A binder for this site on the UPF0125 protein Nit79A3_2371, from an unclassified Nitrosomonas, had to cover nonpolar side chains while accommodating the charged and polar groups scattered among them. The surface ran from a set of strands, across loops, to a helix rich in charged residues. Every structure and outcome described here was computed rather than measured, so all statements about binding are predictions.

The target sequence was: MTVFFQVEIVYALPHIQILEKLDVSAGCTVEQAIRRSGILDRFPEIDLIKNQLGIFGKFAQPGTHLQPNDRIEIYRPLIIDPKETRRIRAKKSLHLESRR

The starting design, an 89-residue helical minibinder, was: SELSAEEAERILEQYERVMQELYQAVESTRIALNKGERYSEERKREIAREWEEKLRELEYSAEALKNESFKQVVRELRAMAEAVLRALQ

The predicted pose of the binder on its target:
Amino acid sequence: MTVFFQVEIVYALPHIQILEKLDVSAGCTVEQAIRRSGILDRFPEIDLIKNQLGIFGKFAQPGTHLQPNDRIEIYRPLIIDPKETRRIRAKKSLHLESRR
Amino acid sequence: SELSAEEAERILEQYERVMQELYQAVESTRIALNKGERYSEERKREIAREWEEKLRELEYSAEALKNESFKQVVRELRAMAEAVLRALQ
């Protein structure tokens, strides 16, 4: 006997939130639910490596196992510019080398 | 900057971590409000306090790093957080 439970997937855009409801079974992960929902086909800009994921506001990994009534949250891309972080780190590395 | 290389790296890591934590919290609360979740007055005050503390930490970190791009990101996140806090009322 397979027991199914419902979860939700929300893709949070600035002015609208896209909601998908899905029945899954025990052992289903965040990534599996997102892929089974078809949301990636509807929104090809979603990249599970780049978009942060959550369950009720707590960070989630693609491999996180789901519980009944979990709300999977797909956030817009991180607003920190990785180019700026690399620039600061490059100056750190160059500074340390010149001291030697 | 007057920061040591080690201190700058520590501050950058802290900025990145706190930024990610606050951004996720703000977005998740916006999602929850749209779904009709209700918050007690105690929880609303706790959220406001927690977010203000993180915003001030981010502002301090961006200033210490003397990086205008990081300062601008914090200003944008503050605006987003304040909009959600108003919606909580």

Binder helix 1 lay along the whole site, from target K92 and R89 at one end to the strand residues V10, Q17 and R71 at the other. Binder helix 3 and the preceding loop met target I79, E84, T85 and I88. Each mutant was made from, and compared with, the running best, initially this design.

The mutant A5L/E16D was disfavored by the calculation. In helix 1, L5 lost the contact that alanine had made with target K92. The shorter D16 only grazed target T85 and R89, whereas glutamate had reached I80 and formed a salt bridge with R89. Binder Y15 and M19 also left target I80. This end of the helix appeared to have loosened, although neither mutation could be blamed alone.

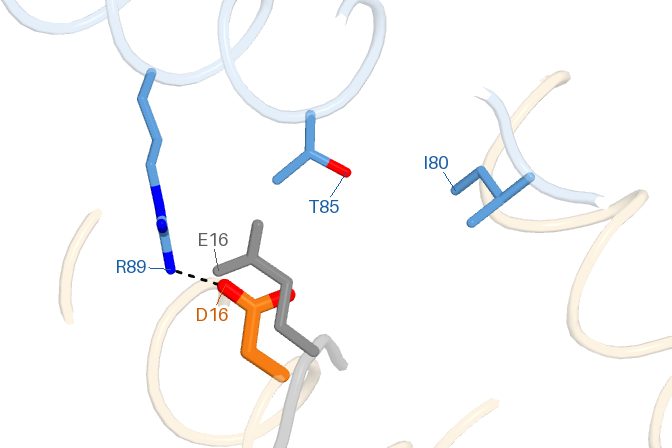
E16D beside target I80, T85 and R89, with the old side chain gray, the new one orange and target residues blue. Here and below, any dashes link polar atoms that lie close in one sampled model; some don't hold up in repeat predictions, and the text doesn't count them.

The calculation favored Q24M, which became the running best. Midway along helix 1, glutamine had rested against target K58, F59 and Y75 and hydrogen-bonded to Y75. Methionine kept the packing without the hydrogen bond. A flexible nonpolar side chain probably suited the aromatic rings and the lysine's hydrocarbon stem better than an amide, which is costly to remove from water.

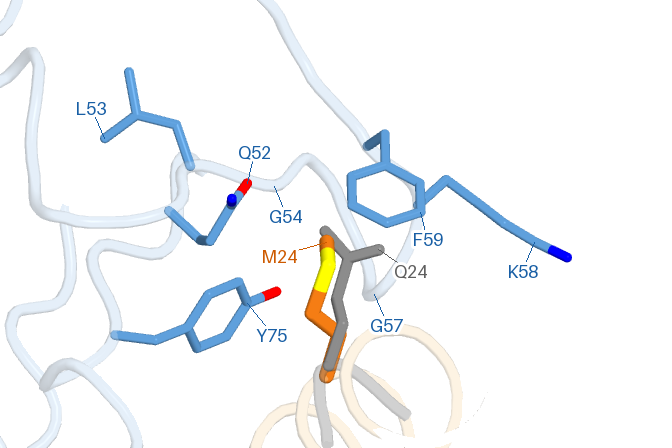
Q24M among target Q52, K58, F59 and Y75.

N67S, in the loop before helix 3, was neither favored nor disfavored and was not retained. Serine, like asparagine, touched target E84 and hydrogen-bonded to it, suggesting that either small polar side chain could serve this carboxylate.

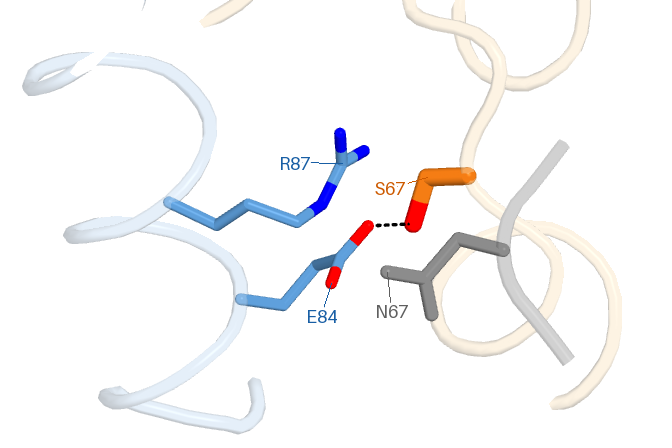
N67S with target E84 and R87.

Y15F/I31Q was strongly disfavored. Binder F15 lay against target I80, which tyrosine had only brushed. Further along helix 1, I31 had fitted among target V10, A12, Q17, R71 and E73; glutamine kept only V10 and Q17, adding a hydrogen bond to the latter. Poorer nonpolar cover of the strands was a plausible cause, but the mutations were not separated, and binder E16 also lost its salt bridge to target R89.

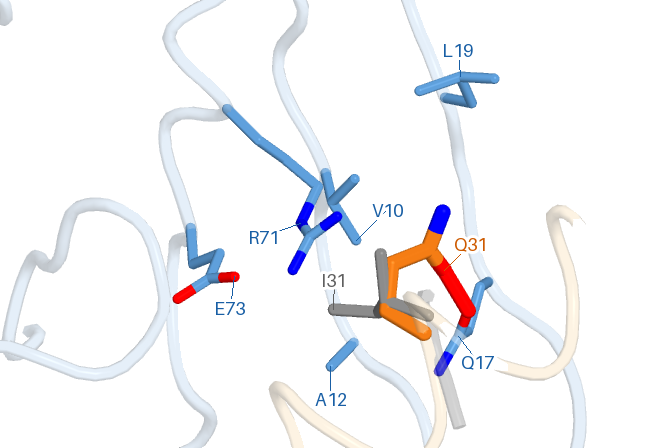
I31Q among target V10, A12, Q17, R71 and E73.

The triple mutant E13R/E16I/K35L was favored, and all three helix 1 mutations were carried forward. Binder L35 exchanged lysine's salt bridge with target E8 for packing against R71. I16 gave up the salt bridge with target R89 and lightly touched I80 and T85, while binder R13 placed a like charge near R89, which glutamate had barely reached. Those salt bridges were evidently dispensable in this combination. Leucine against the arginine's stem may have helped, but no single mutation could be credited.

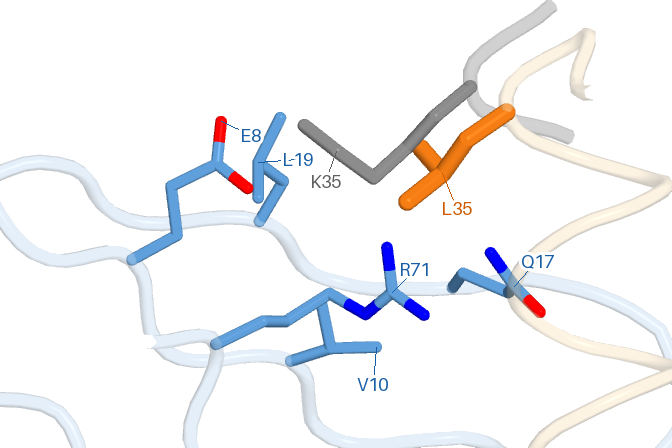
K35L near target E8, V10 and R71.

E27W/F70S was disfavored by the calculation. In helix 1, tryptophan spread over target A12, L13, Y75 and R76, but sacrificed the salt bridge from E27 to R76. In helix 3, serine made no steady contact where F70 had covered target I80, E84 and I88. Either loss could have outweighed the broader reach of the tryptophan.

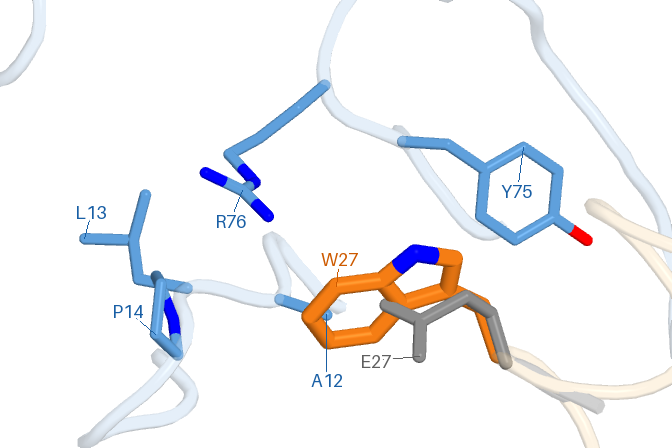
E27W beside target A12, L13, Y75 and R76.

The calculation strongly disfavored E2N/S28N. Binder position 2, near the amino terminus, had no stable target contact with either side chain. In helix 1, S28 had hydrogen-bonded to target E73 and the backbone of G57. Asparagine instead pressed against G57 and bonded to R71, and binder I31 lost contact with that arginine. The contacts therefore pointed to position 28.

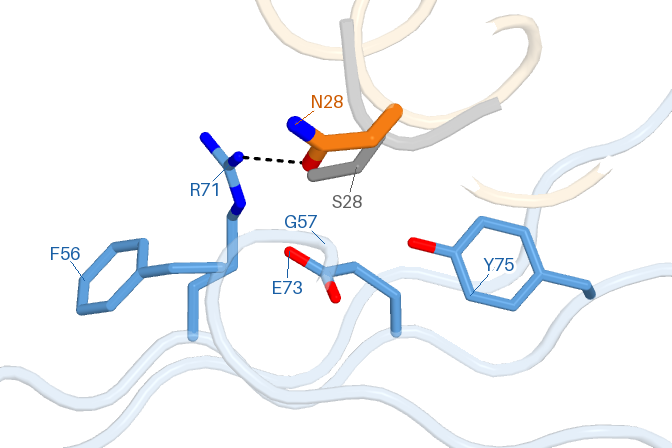
S28N, from the double mutant, with target G57, R71 and E73.

I31H was also strongly disfavored. Histidine touched target V10 and R71 and hydrogen-bonded to Q17, but lacked isoleucine's packing against A12, Q17 and E73. This single mutation showed the importance of binder position 31. As with glutamine, a new hydrogen bond seemed a poor substitute for a branched aliphatic side chain fitted to the strand surface.

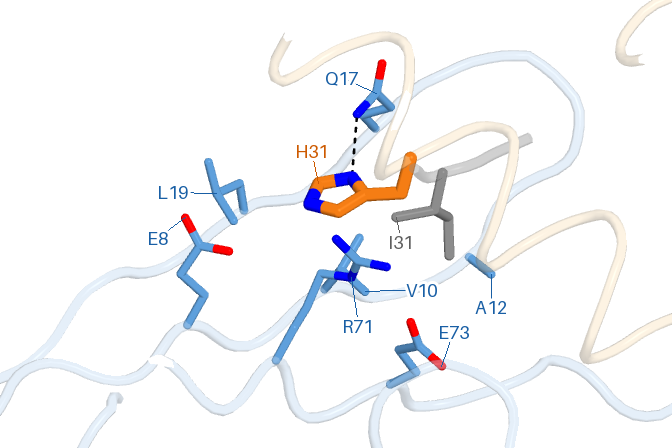
I31H among target V10, A12, Q17, R71 and E73.

On its own, S28N was strongly disfavored, enough to account for the earlier double mutant. Here asparagine kept the hydrogen bond to the target G57 backbone, yet again bonded to R71 in place of E73. Binder Y23 left target Y75 in both mutants. The position probably required a side chain small enough to bridge G57 and E73 without disturbing its neighbors.

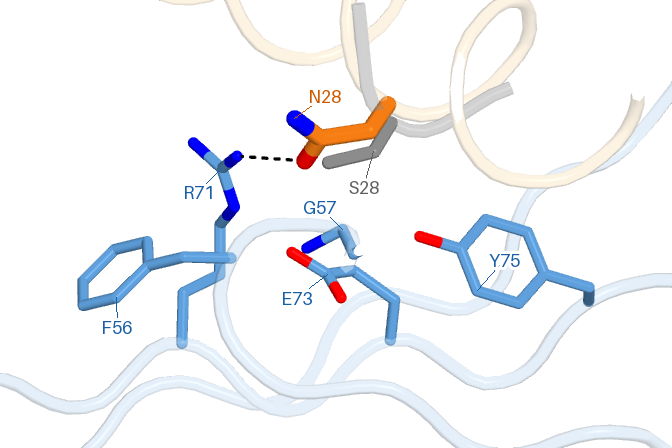
S28N, as a single mutation, with target G57, R71, E73 and Y75.

E27L was disfavored. Leucine preserved the binder's contact with target Y75 but could not pair with R76. Since tryptophan had removed the same salt bridge, both results were consistent with a preference for a negative charge here.

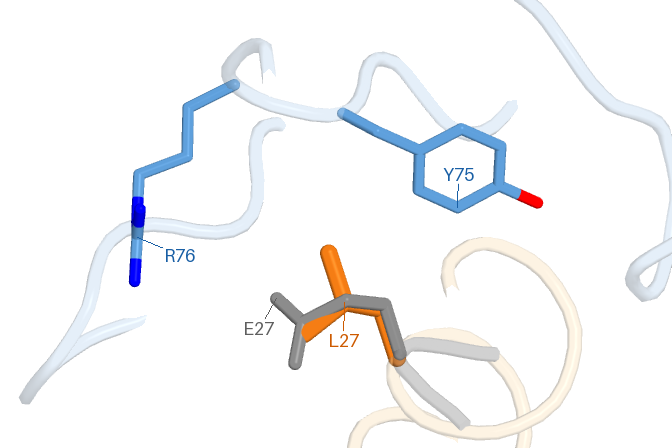
E27L beside target Y75 and R76.

For I31R/L65W, the calculation was strongly unfavorable. Binder R31 retained target V10, Q17 and R71 but lost A12 and E73, while position 65, in helix 2, moved from target I88 to T85. The whole binder shifted, breaking the salt bridge from its E9 to target R89. The result fitted the other polar replacements of I31, although the bulky tryptophan may have contributed.

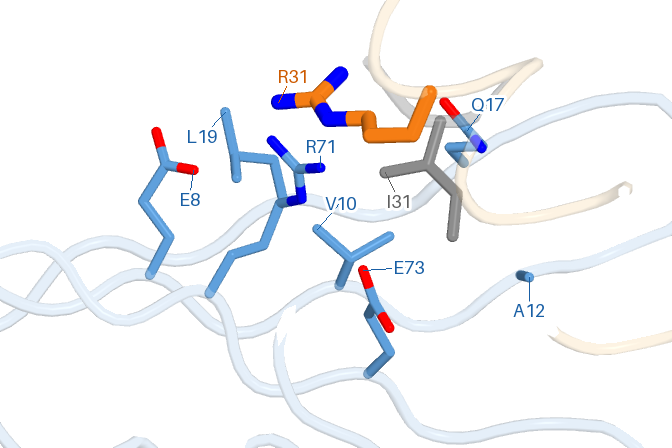
I31R among target V10, A12, Q17, R71 and E73.

L35F was disfavored by the calculation. The ring reached target V10 and L19 as well as R71, which leucine had already touched. Meanwhile, binder N34 lost its hydrogen bond to target Q17, and binder L12 left target T85. The larger side chain may have gained its contacts at the expense of how helix 1 was seated.

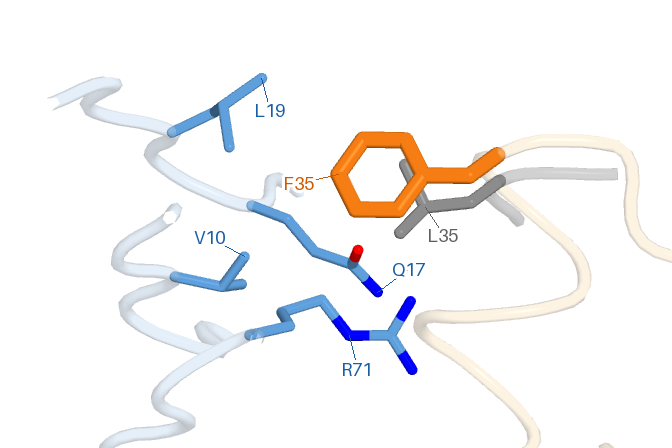
L35F near target V10, Q17, L19 and R71.

The calculation favored N67S/V73L, and this mutant became the running best. In helix 3, valine had made no steady target contact in the preceding design, whereas the longer leucine reached the target's nonpolar loop residues L78 and I80. Binder S67 kept the hydrogen bond to target E84 but not asparagine's contact with I88, and binder S69 gained a hydrogen bond to target D81. Because N67S alone had been neutral in an earlier background, V73L was the likelier source of the gain.

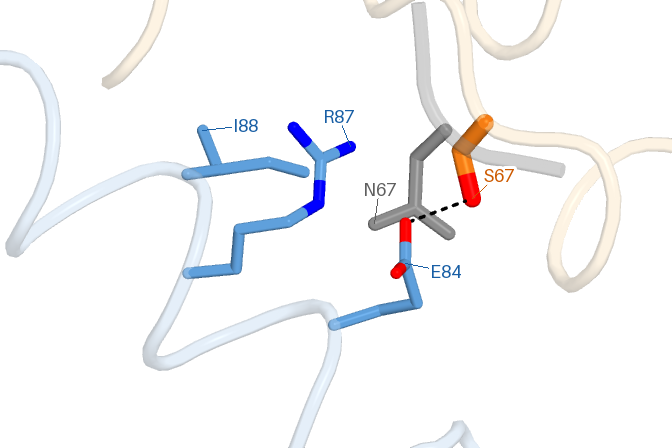
N67S with target E84, R87 and I88.

L12E/M24R was disfavored. In helix 1, L12 had lain against target I88 and R89; glutamate kept I88 and hydrogen-bonded to T85. Binder R24 stayed on target F59 and Y75 and bonded to Q52, but lost methionine's contact with K58. Binder M19 and L73 both left target I80. Placing charges at packing positions probably cost more than the hydrogen bonds returned, though the individual effects were unresolved.

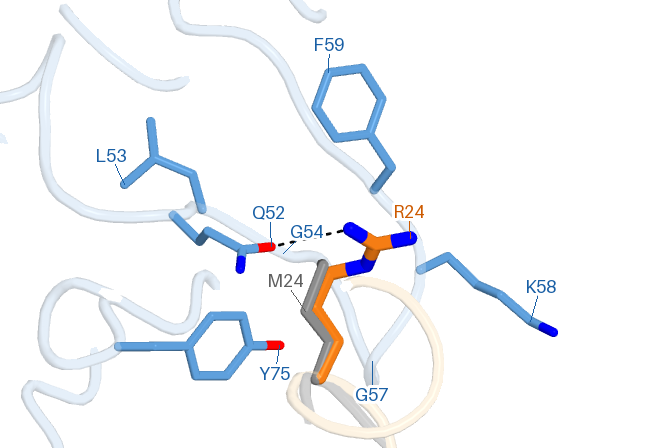
M24R among target Q52, K58, F59 and Y75.

The calculation was indifferent to R30K, so arginine stayed. This helix 1 position switched its hydrogen bond from the backbone of target L13 to that of P14 and no longer held a positive charge close to target R76. The two arrangements appeared roughly equivalent.

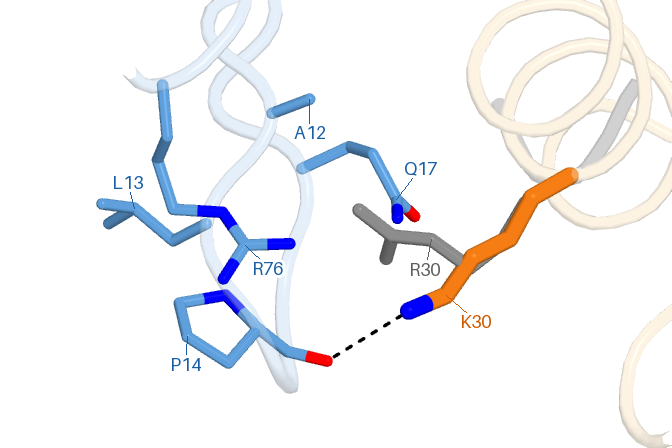
R30K near target L13, P14 and R76.

F70M likewise made no appreciable difference and was not kept. Methionine retained target I88 but lost phenylalanine's contacts with I80 and E84, while binder Y15 came to rest on I80. An aromatic ring thus seemed unnecessary at this helix 3 position when another large nonpolar side chain took its place.

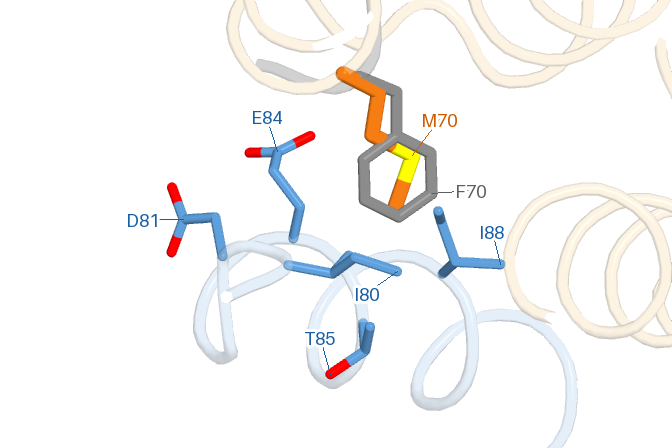
F70M beside target I80, E84 and I88.

A32Y, in helix 1, was disfavored. Alanine had scarcely reached target R71, whereas tyrosine lay against F56, R71 and E73 and hydrogen-bonded to E73. However, binder S28 lost its bond to the target G57 backbone, and binder Y23 left target Y75. Added bulk one turn from S28 probably disrupted a close fit.

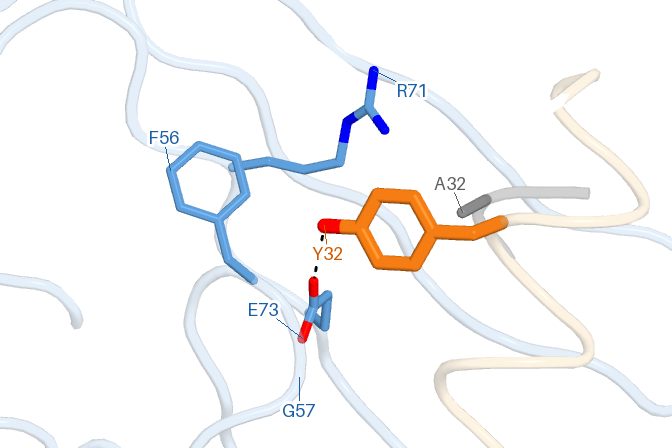
A32Y with target F56, G57, R71 and E73.

L12R/M24S/I31N was strongly disfavored by the calculation. The binder could not be placed reliably on the target, so no new contacts could be interpreted. The mutations removed nonpolar side chains that had met the target's helix, aromatic loop residues and strands, respectively, and presumably left helix 1 with too little support along its length.

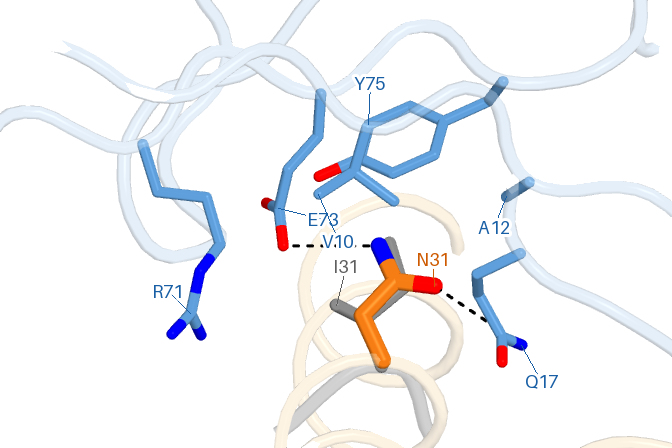
I31N with target V10, A12, Q17, R71 and E73.

The best design overall was the one obtained with N67S/V73L, which carried E13R/E16I/Q24M/K35L/N67S/V73L relative to the start. The calculation strongly favored it over the starting design, and its interface was predicted with confidence.

Its sequence was: SELSAEEAERILRQYIRVMQELYMAVESTRIALNLGERYSEERKREIAREWEEKLRELEYSAEALKSESFKQLVRELRAMAEAVLRALQ

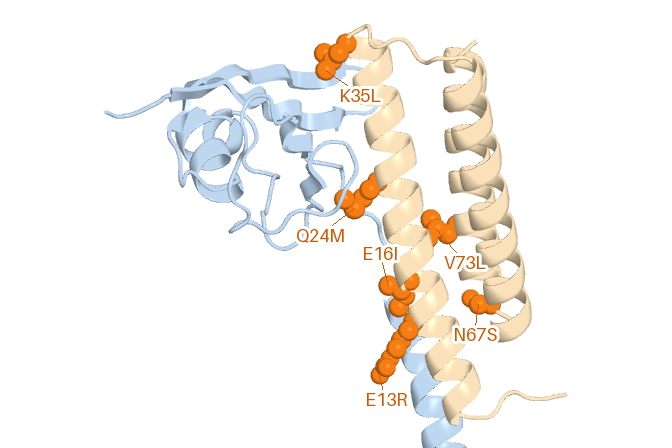
The final complex, with the target pale blue, the binder pale orange and side chains that differ from the start as orange spheres.

Taken together, the predictions favored a binder whose long helix combined fitted nonpolar side chains with a few well-placed polar ones. The clearest requirements were a branched aliphatic residue at position 31, against target V10, A12 and their strand neighbors, and a small hydroxyl at 28, bridging target G57 and E73. Methionine was preferred at 24, over target F59 and Y75, and glutamate at 27, opposite target R76. Leucine at 73, reaching target L78 and I80, and aliphatic residues at 16 and 35 belonged to favored combinations. Nonpolar residues at 12 and 70 covered target I88, though their polar replacements were tested only alongside other mutations. Positions 30, 67 and 70 tolerated conservative changes.

The predictions argued against polar or charged residues at binder position 31, asparagine at 28, loss of the acid at 27, and aromatic bulk at 32 or 35. Extra contacts and hydrogen bonds were generally not favored when they displaced the packing and polar pairing already made by helix 1.